Scientist: The target is a MarR family transcriptional regulator from a Caulobacteraceae bacterium.

Target sequence: MERGNKEREDIMTKQKAIALSILETLTESKTGGMPAGHMFAALMSFCGHMEFNSILSALERGGLVQVSNHYVTPTDKARALFVKEAAQ

Starting nanobody, numbered sequentially: EVQLVESGGGQVETGGSLRLSCQASGSGFSLYSMAWFRQRPGKEREFVATITGRLRYPTYGSSVKGRFTISRDNAKSTVYLQMNSLKPEDTAVYYCYAFRGASNSWGQGTQVTVSS

Here is the predicted structure of the unmutated complex.
Amino acid sequence: MERGNKEREDIMTKQKAIALSILETLTESKTGGMPAGHMFAALMSFCGHMEFNSILSALERGGLVQVSNHYVTPTDKARALFVKEAAQ
Amino acid sequence: EVQLVESGGGQVETGGSLRLSCQASGSGFSLYSMAWFRQRPGKEREFVATITGRLRYPTYGSSVKGRFTISRDNAKSTVYLQMNSLKPEDTAVYYCYAFRGASNSWGQGTQVTVSS
């Protein structure tokens, strides 16, 4: 259905924007992390809690974050992406 | 924290253009991701465009891609939405939104009306 396809594209675009914002937040600090609940509180207008956790899981599967005890930290892979992007 | 004030809304004919501005006050603007949302009559608020603070990476909703351009001027603490080829379905209240870590802020909104 045309409506379903457009809705899926909009959902995927929004998820990418949220993922990039999460990575920018996490990579701006030398301590390198924050509680997942704090990030979700700032993103509640974009997405529900299940969608937020799905985005975090995708980032973790991609090697960009680590999640332990509801605390999210960026990996060296994530930091390298932002150094490379800033150089361009 | 930042406070956001939108401007540039108004009435324009189909096919016309408008540029929205959102000026931030407060500290740390360059670290915030900035976004535009809109609420069309009878609809839920929907994502329009976003631009990240550090990489200034723009992303667009499918209904506006190719017609709208988001940009930012960190020296002026301002984010812009250039809206071209406007259609009646773009009629909405447009909201500026800022996000950084656990912090977020919404603007009050500016009305855009596109007449046939």

Colleague: All structures and effects here are predicted, and none rests on measurement.

Scientist: The first trial is N104D, in the binder's CDR3, where N104 grazes target A41 and A42. Is predicted binding up, down, or flat?

Colleague: Down, with no reliable pose. A charge may be unwelcome beside two alanines.

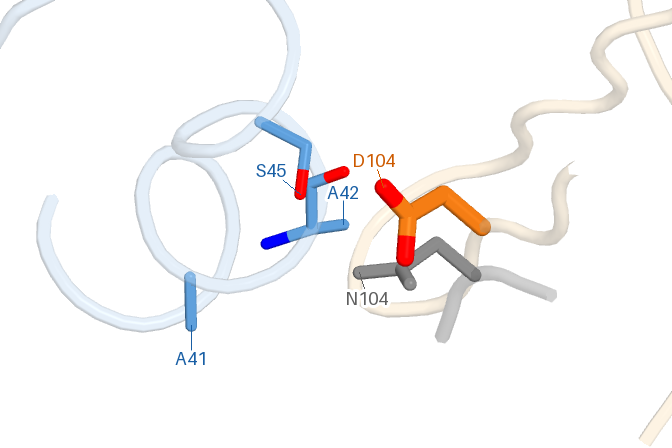
N104D near target A41, A42 and S45, with the old side chain gray, the new orange and target residues blue. In every panel, a dashed line is a polar contact in that particular model; only those that persist from model to model count as bonds in the text.

Scientist: Binder A102, also in CDR3, rests against target H38. Does A102R gain predicted affinity?

Colleague: No, it is about unchanged. Arginine hydrogen-bonds to H38 and reaches target M34, but immobilizing such a flexible side chain may offset that.

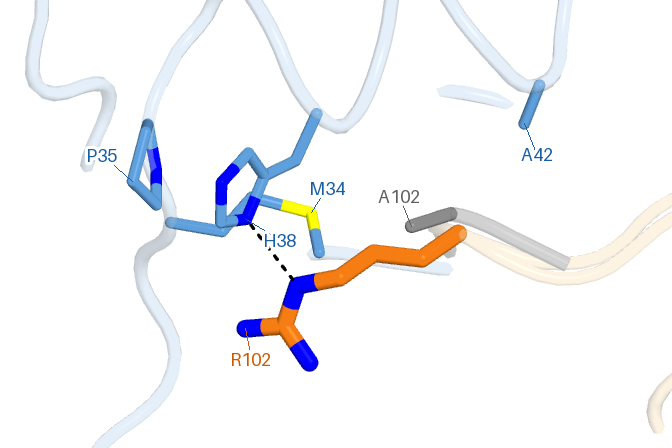
A102R near target M34 and H38.

Scientist: Next, T59L with Y97R. In CDR2, T59 contacts target T13 and A17. In CDR3, Y97 packs against target F46 and hydrogen-bonds to the backbone of target A42. True or false: this variant and the working design are expected to bind about equally?

Colleague: False; it is predicted to bind far worse, with no dependable pose. Trading an aromatic ring for a charge beside F46 could be costly, though either substitution may be responsible.

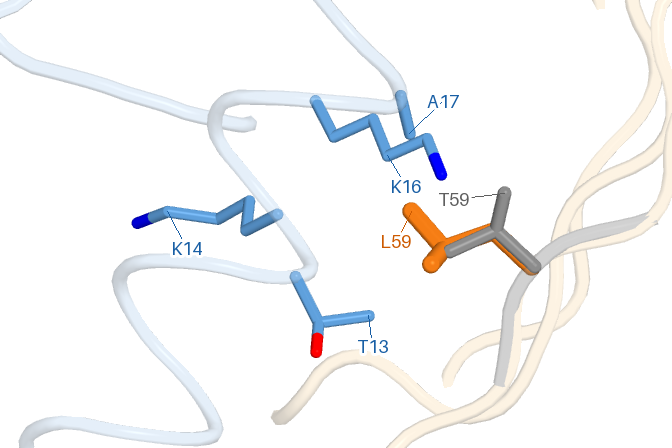
T59L overlaid on the earlier pose, near target T13 and A17.

Scientist: L31, in CDR1, brushes target E28. R54, in CDR2, hydrogen-bonds to target E24 and T27 and lies against E24 and F82. Is L31I with R54Y an upgrade?

Colleague: No, a predicted downgrade, and the pose is uncertain. I suspect the loss of arginine's hydrogen bonds, but this pair cannot establish that.

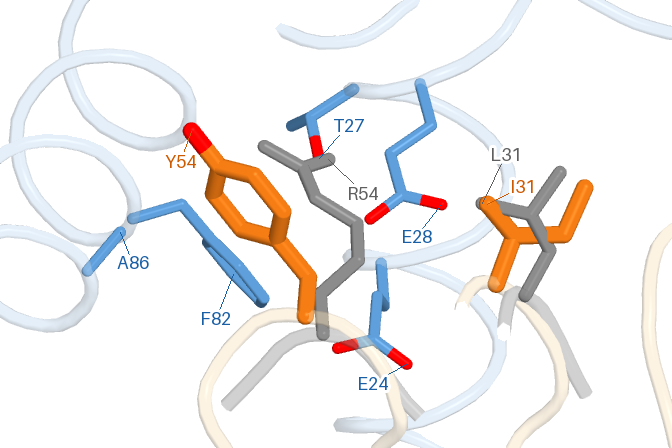
L31I and R54Y near target E24, T27, E28 and F82.

Scientist: A quick check on A102S with N104F, at the positions facing target H38, A41 and A42: gain, loss, or wash?

Colleague: A predicted gain, and both enter the working design. S102 still touches H38, while F104 now packs against both alanines. A ring plausibly suits that nonpolar patch, although the substitutions arrive together.

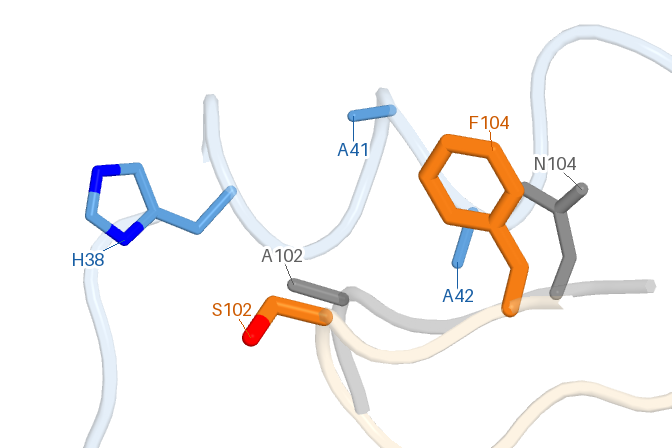
A102S and N104F near target H38, A41 and A42.

Scientist: Now R54T, replacing the arginine that contacts target E24, T27 and F82. Up, down, or flat?

Colleague: Sharply down in the prediction. Threonine keeps a backbone hydrogen bond to E24 and adds a bond to target E28, but loses T27 and F82, probably for lack of reach. Binder R100 also loses its salt bridge to E28.

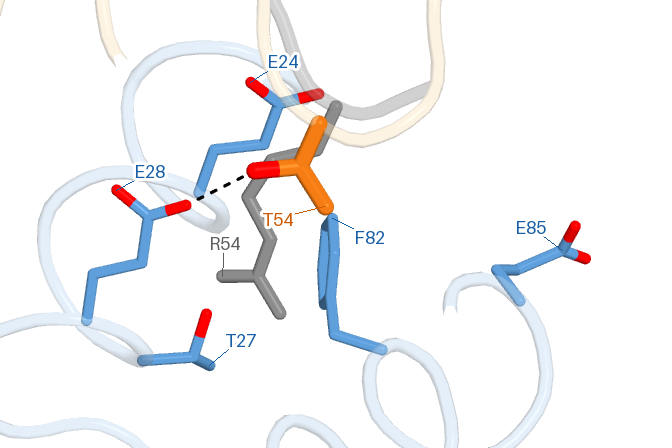
R54T near target E24, T27, E28 and F82.

Scientist: In CDR3, F99 sits against target S21, L43 and F46, and S103 skims A42. Does F99Y with S103D improve computed affinity?

Colleague: Yes, greatly, and both are carried forward. Yet Y99 touches the same residues and D103 still only skims A42, so the contacts don't explain the gain.

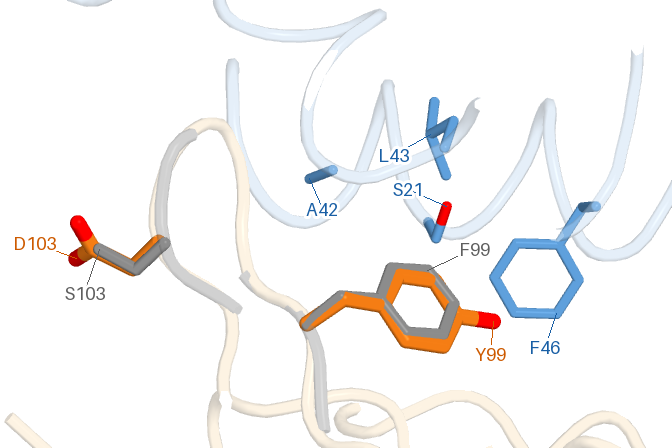
F99Y and S103D near target S21, A42, L43 and F46.

Scientist: G53, in CDR2, makes a backbone hydrogen bond to target E24, and S102 touches target H38. My claim is that G53P with S102N binds about as well as the working design. True or false?

Colleague: False; it is modelled to bind far worse. N102 keeps H38, but P53 only leans on E24, and binder A35 and T50 lose contact with target F46. Proline has no backbone NH to donate and may distort the loop, making it the likelier cause.

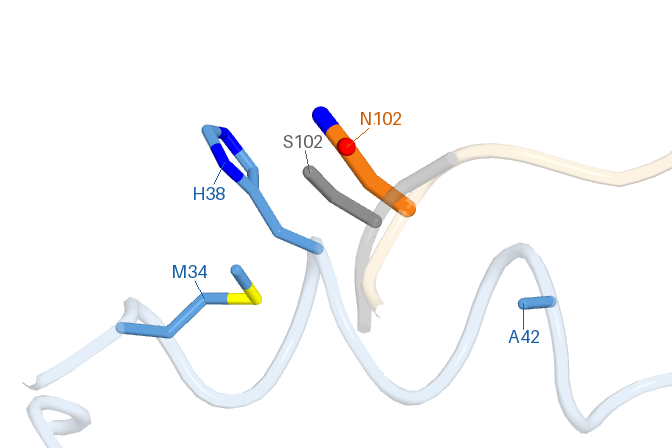
S102N near target M34, H38 and A42.

Scientist: P58, in CDR2, has no lasting contact with the target. Is P58T an upgrade?

Colleague: Yes, a predicted upgrade, and it joins the working design. T58 makes no steady contact either, but framework S62 now packs against target D10. The effect is probably indirect, perhaps through a less constrained backbone.

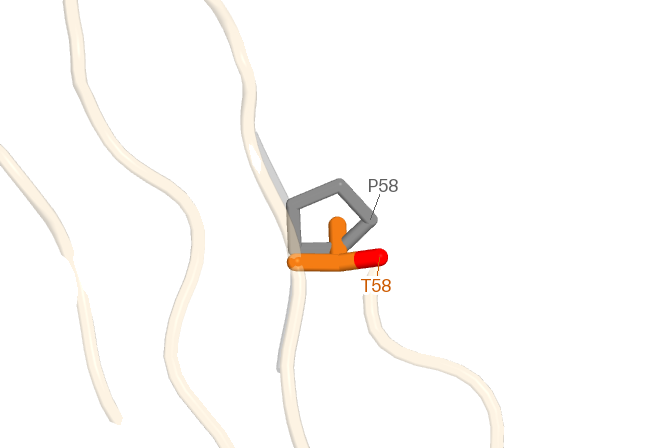
P58T, with no target residue close enough to draw.

Scientist: S102A restores alanine beside target H38. Gain, loss, or wash?

Colleague: A computed wash, so serine stays. Alanine touches H38 too, which suggests that the hydroxyl is dispensable and that N104F supplied the earlier gain.

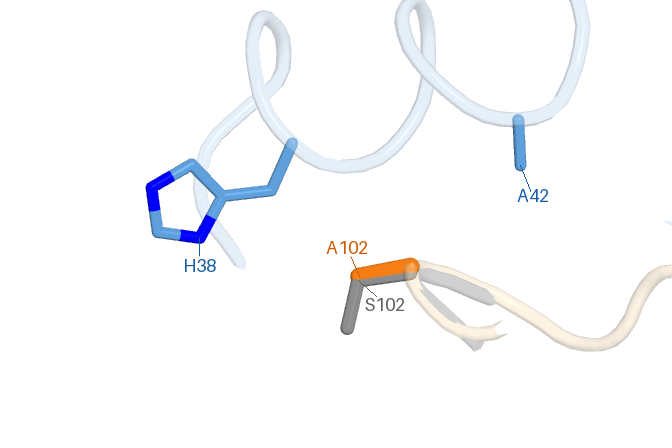
S102A near target H38 and A42.

Scientist: R54 now has a salt bridge to target E85 besides its E24, T27 and F82 contacts. Y99 meets target S21, L43 and F46. After R54L with Y99L, is binding up, down, or flat?

Colleague: Predicted binding is far down, with no trustworthy pose. Leucine offers neither arginine's charge and hydrogen bonds nor tyrosine's broad ring, and either loss could matter.

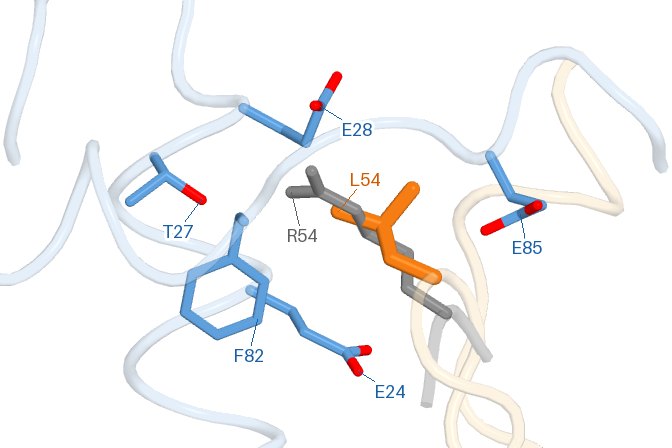
R54L near target E24, T27, F82 and E85.

Scientist: S33, in CDR1, lightly touches target S21 and E24. Does S33T with R54N, at that same arginine, raise expected affinity?

Colleague: No, it falls steeply, and no convincing pose emerges. Asparagine is polar but probably too short to span arginine's partners. The contribution of S33T is unresolved.

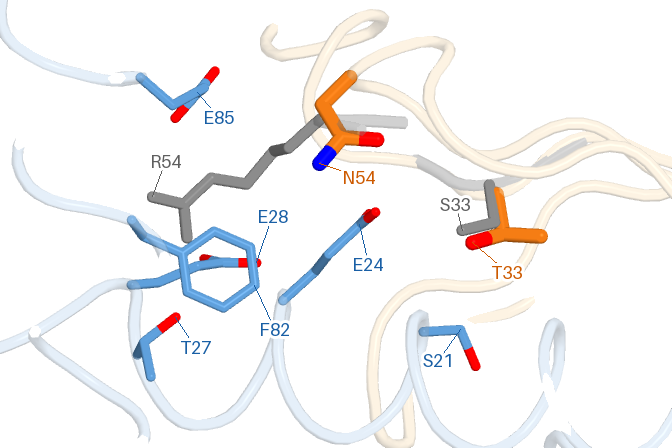
S33T and R54N overlaid on the earlier pose, near target S21, E24, T27 and E85.

Scientist: Take L31I with S33G, where the old residues only graze target E28, S21 and E24. True or false: binding stays about equal?

Colleague: False; it is predicted to be worse. I31 still grazes E28, and G33 has no steady contact. Glycine might loosen CDR1, but these small contact changes settle little.

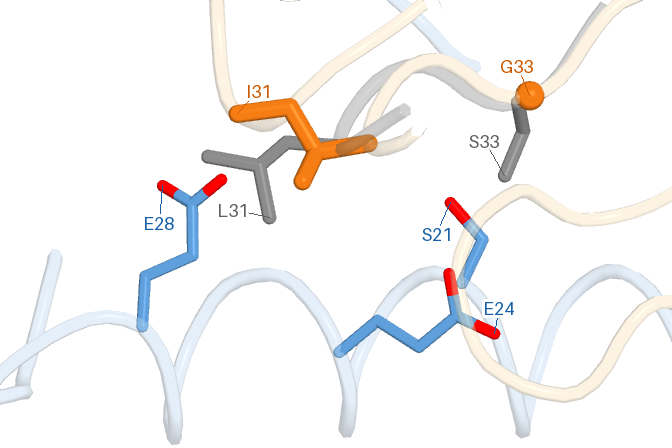
L31I and S33G near target S21, E24 and E28.

Scientist: G53 bonds to target E24 through its backbone, and Y99 contacts target S21, L43 and F46. Is G53A with Y99F an upgrade?

Colleague: No, more of a sidegrade in the model, so neither is kept. Both positions retain their contacts. A methyl seems to fit at 53, and the ring seems to matter more than the hydroxyl at 99. That hints that S103D helped earlier, though it is never tested alone.

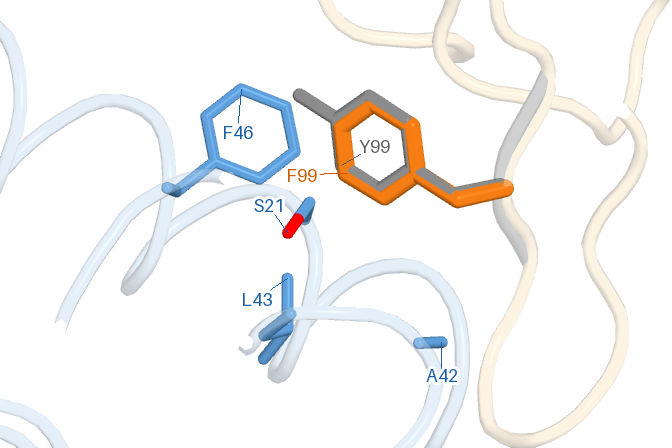
Y99F near target S21, L43 and F46.

Scientist: What about R54Y alone, at the position contacting target E24, T27, F82 and E85? Gain, loss, or wash?

Colleague: A large predicted loss, without a credible pose. So this substitution is damaging even without L31I. A neutral ring apparently cannot replace a long, positive hydrogen-bond donor among these glutamates.

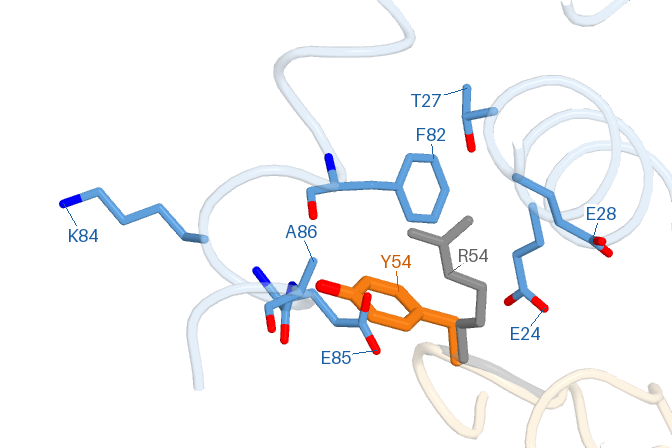
R54Y overlaid on the earlier pose, near target E24, T27, F82 and E85.

Scientist: L31 brushes target E28, while R100, in CDR3, forms a salt bridge with it. Up, down, or flat for L31R with R100A?

Colleague: Down, by prediction. R31 packs against E28 without a salt bridge, and A100 just grazes target T25. The new arginine apparently fails to replace the lost charge pair.

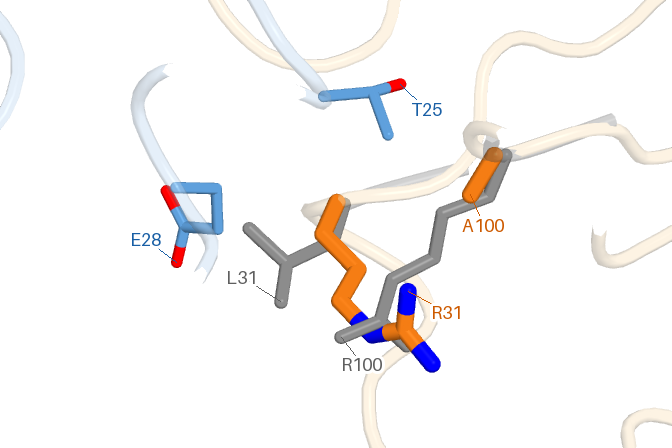
L31R and R100A near target T25 and E28.

Scientist: L55, in CDR2, contacts target L20 and F82, and its backbone bonds to E24. Y99 lies on target S21, L43 and F46. Does L55Y with Y99W gain affinity?

Colleague: No, computed affinity drops substantially. Y55 adds a hydrogen bond to the F82 backbone but loses L20. W99 adds a hydrogen bond to S21 and reaches target A42. Meanwhile, binder R54 loses F82, so the extra bulk may displace neighbouring contacts.

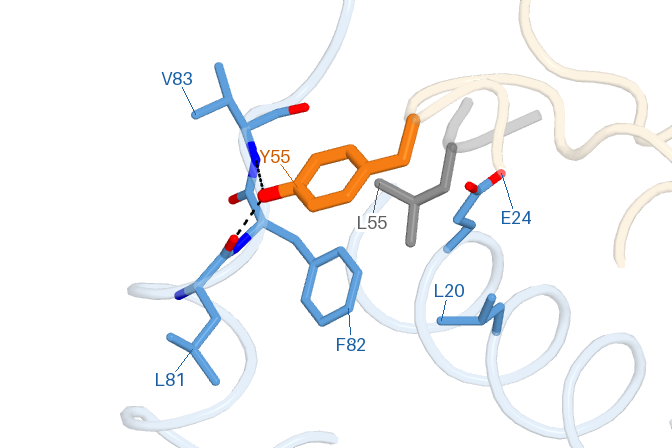
L55Y near target L20, E24 and F82.

Scientist: G53 has its backbone bond to target E24, and Y97 engages target F46 and the A42 backbone. True or false: G53Y with Y97N binds about as well as the working design?

Colleague: False; the prediction is far worse, with no settled pose. Tyrosine may crowd position 53, while asparagine removes a ring from beside F46. The two effects cannot be separated.

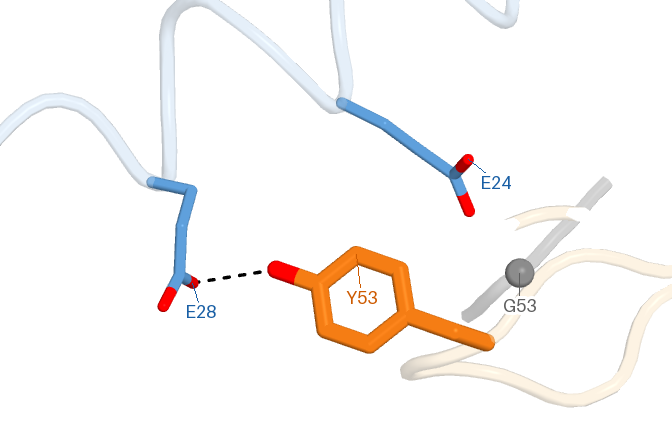
G53Y near target E24 and E28.

Scientist: Is Y97H with R100Y an upgrade? It changes the same tyrosine and the arginine paired with target E28.

Colleague: No, a major predicted downgrade. H97 retains F46 but loses the A42 hydrogen bond, perhaps being too short. Y100 packs against target T25 and E28 but cannot form a salt bridge. Binder Y99 also loses F46, and F104 loses A41.

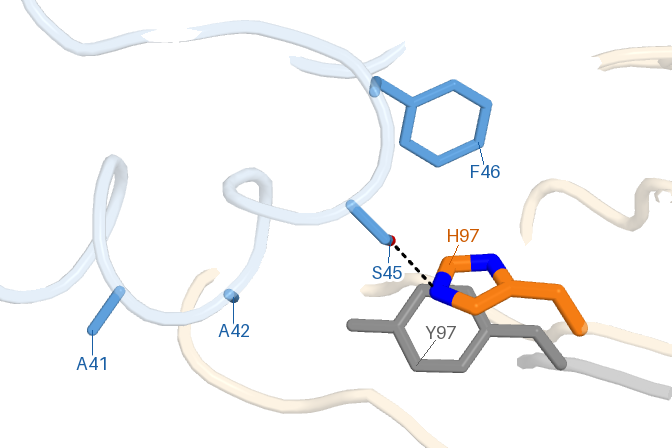
Y97H near target A42 and F46.

Scientist: Which design is best overall, and what does this target want?

Colleague: The best carries P58T, F99Y, A102S, S103D and N104F. It has a confidently modelled interface and is predicted to bind far better than the start.

Its sequence is: EVQLVESGGGQVETGGSLRLSCQASGSGFSLYSMAWFRQRPGKEREFVATITGRLRYTTYGSSVKGRFTISRDNAKSTVYLQMNSLKPEDTAVYYCYAYRGSDFSWGQGTQVTVSS

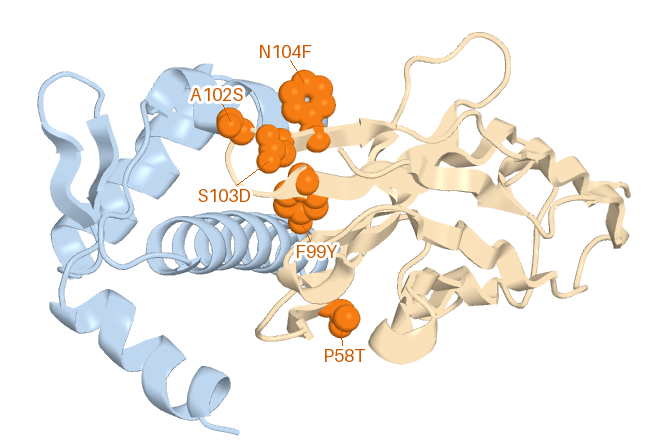
The final complex, with the target pale blue, the binder pale orange and changed side chains as orange spheres.

Colleague: The predictions favor aromatic residues over the target's nonpolar patch: tyrosine at binder 97 for F46 and the A42 backbone, tyrosine or phenylalanine at 99 for L43 and F46, and phenylalanine at 104 for A41 and A42. Framework F37 and F47 also surround F46.

For the target's acidic patch, they favor arginine at binder 54, reaching E24, T27 and E85, and probably at 100, pairing with E28. Alongside, they favor glycine or alanine at 53 to preserve the E24 backbone bond, and leucine at 55 against L20 and F82. Threonine at 58 helps without steady contact, D103 is worth retaining, and 102 is tolerant.

They argue against replacing R54 or placing aspartate at 104. With less certainty, since these substitutions come in pairs, they disfavor proline or bulk at 53, larger residues at 55 and 99, and losing Y97 or R100.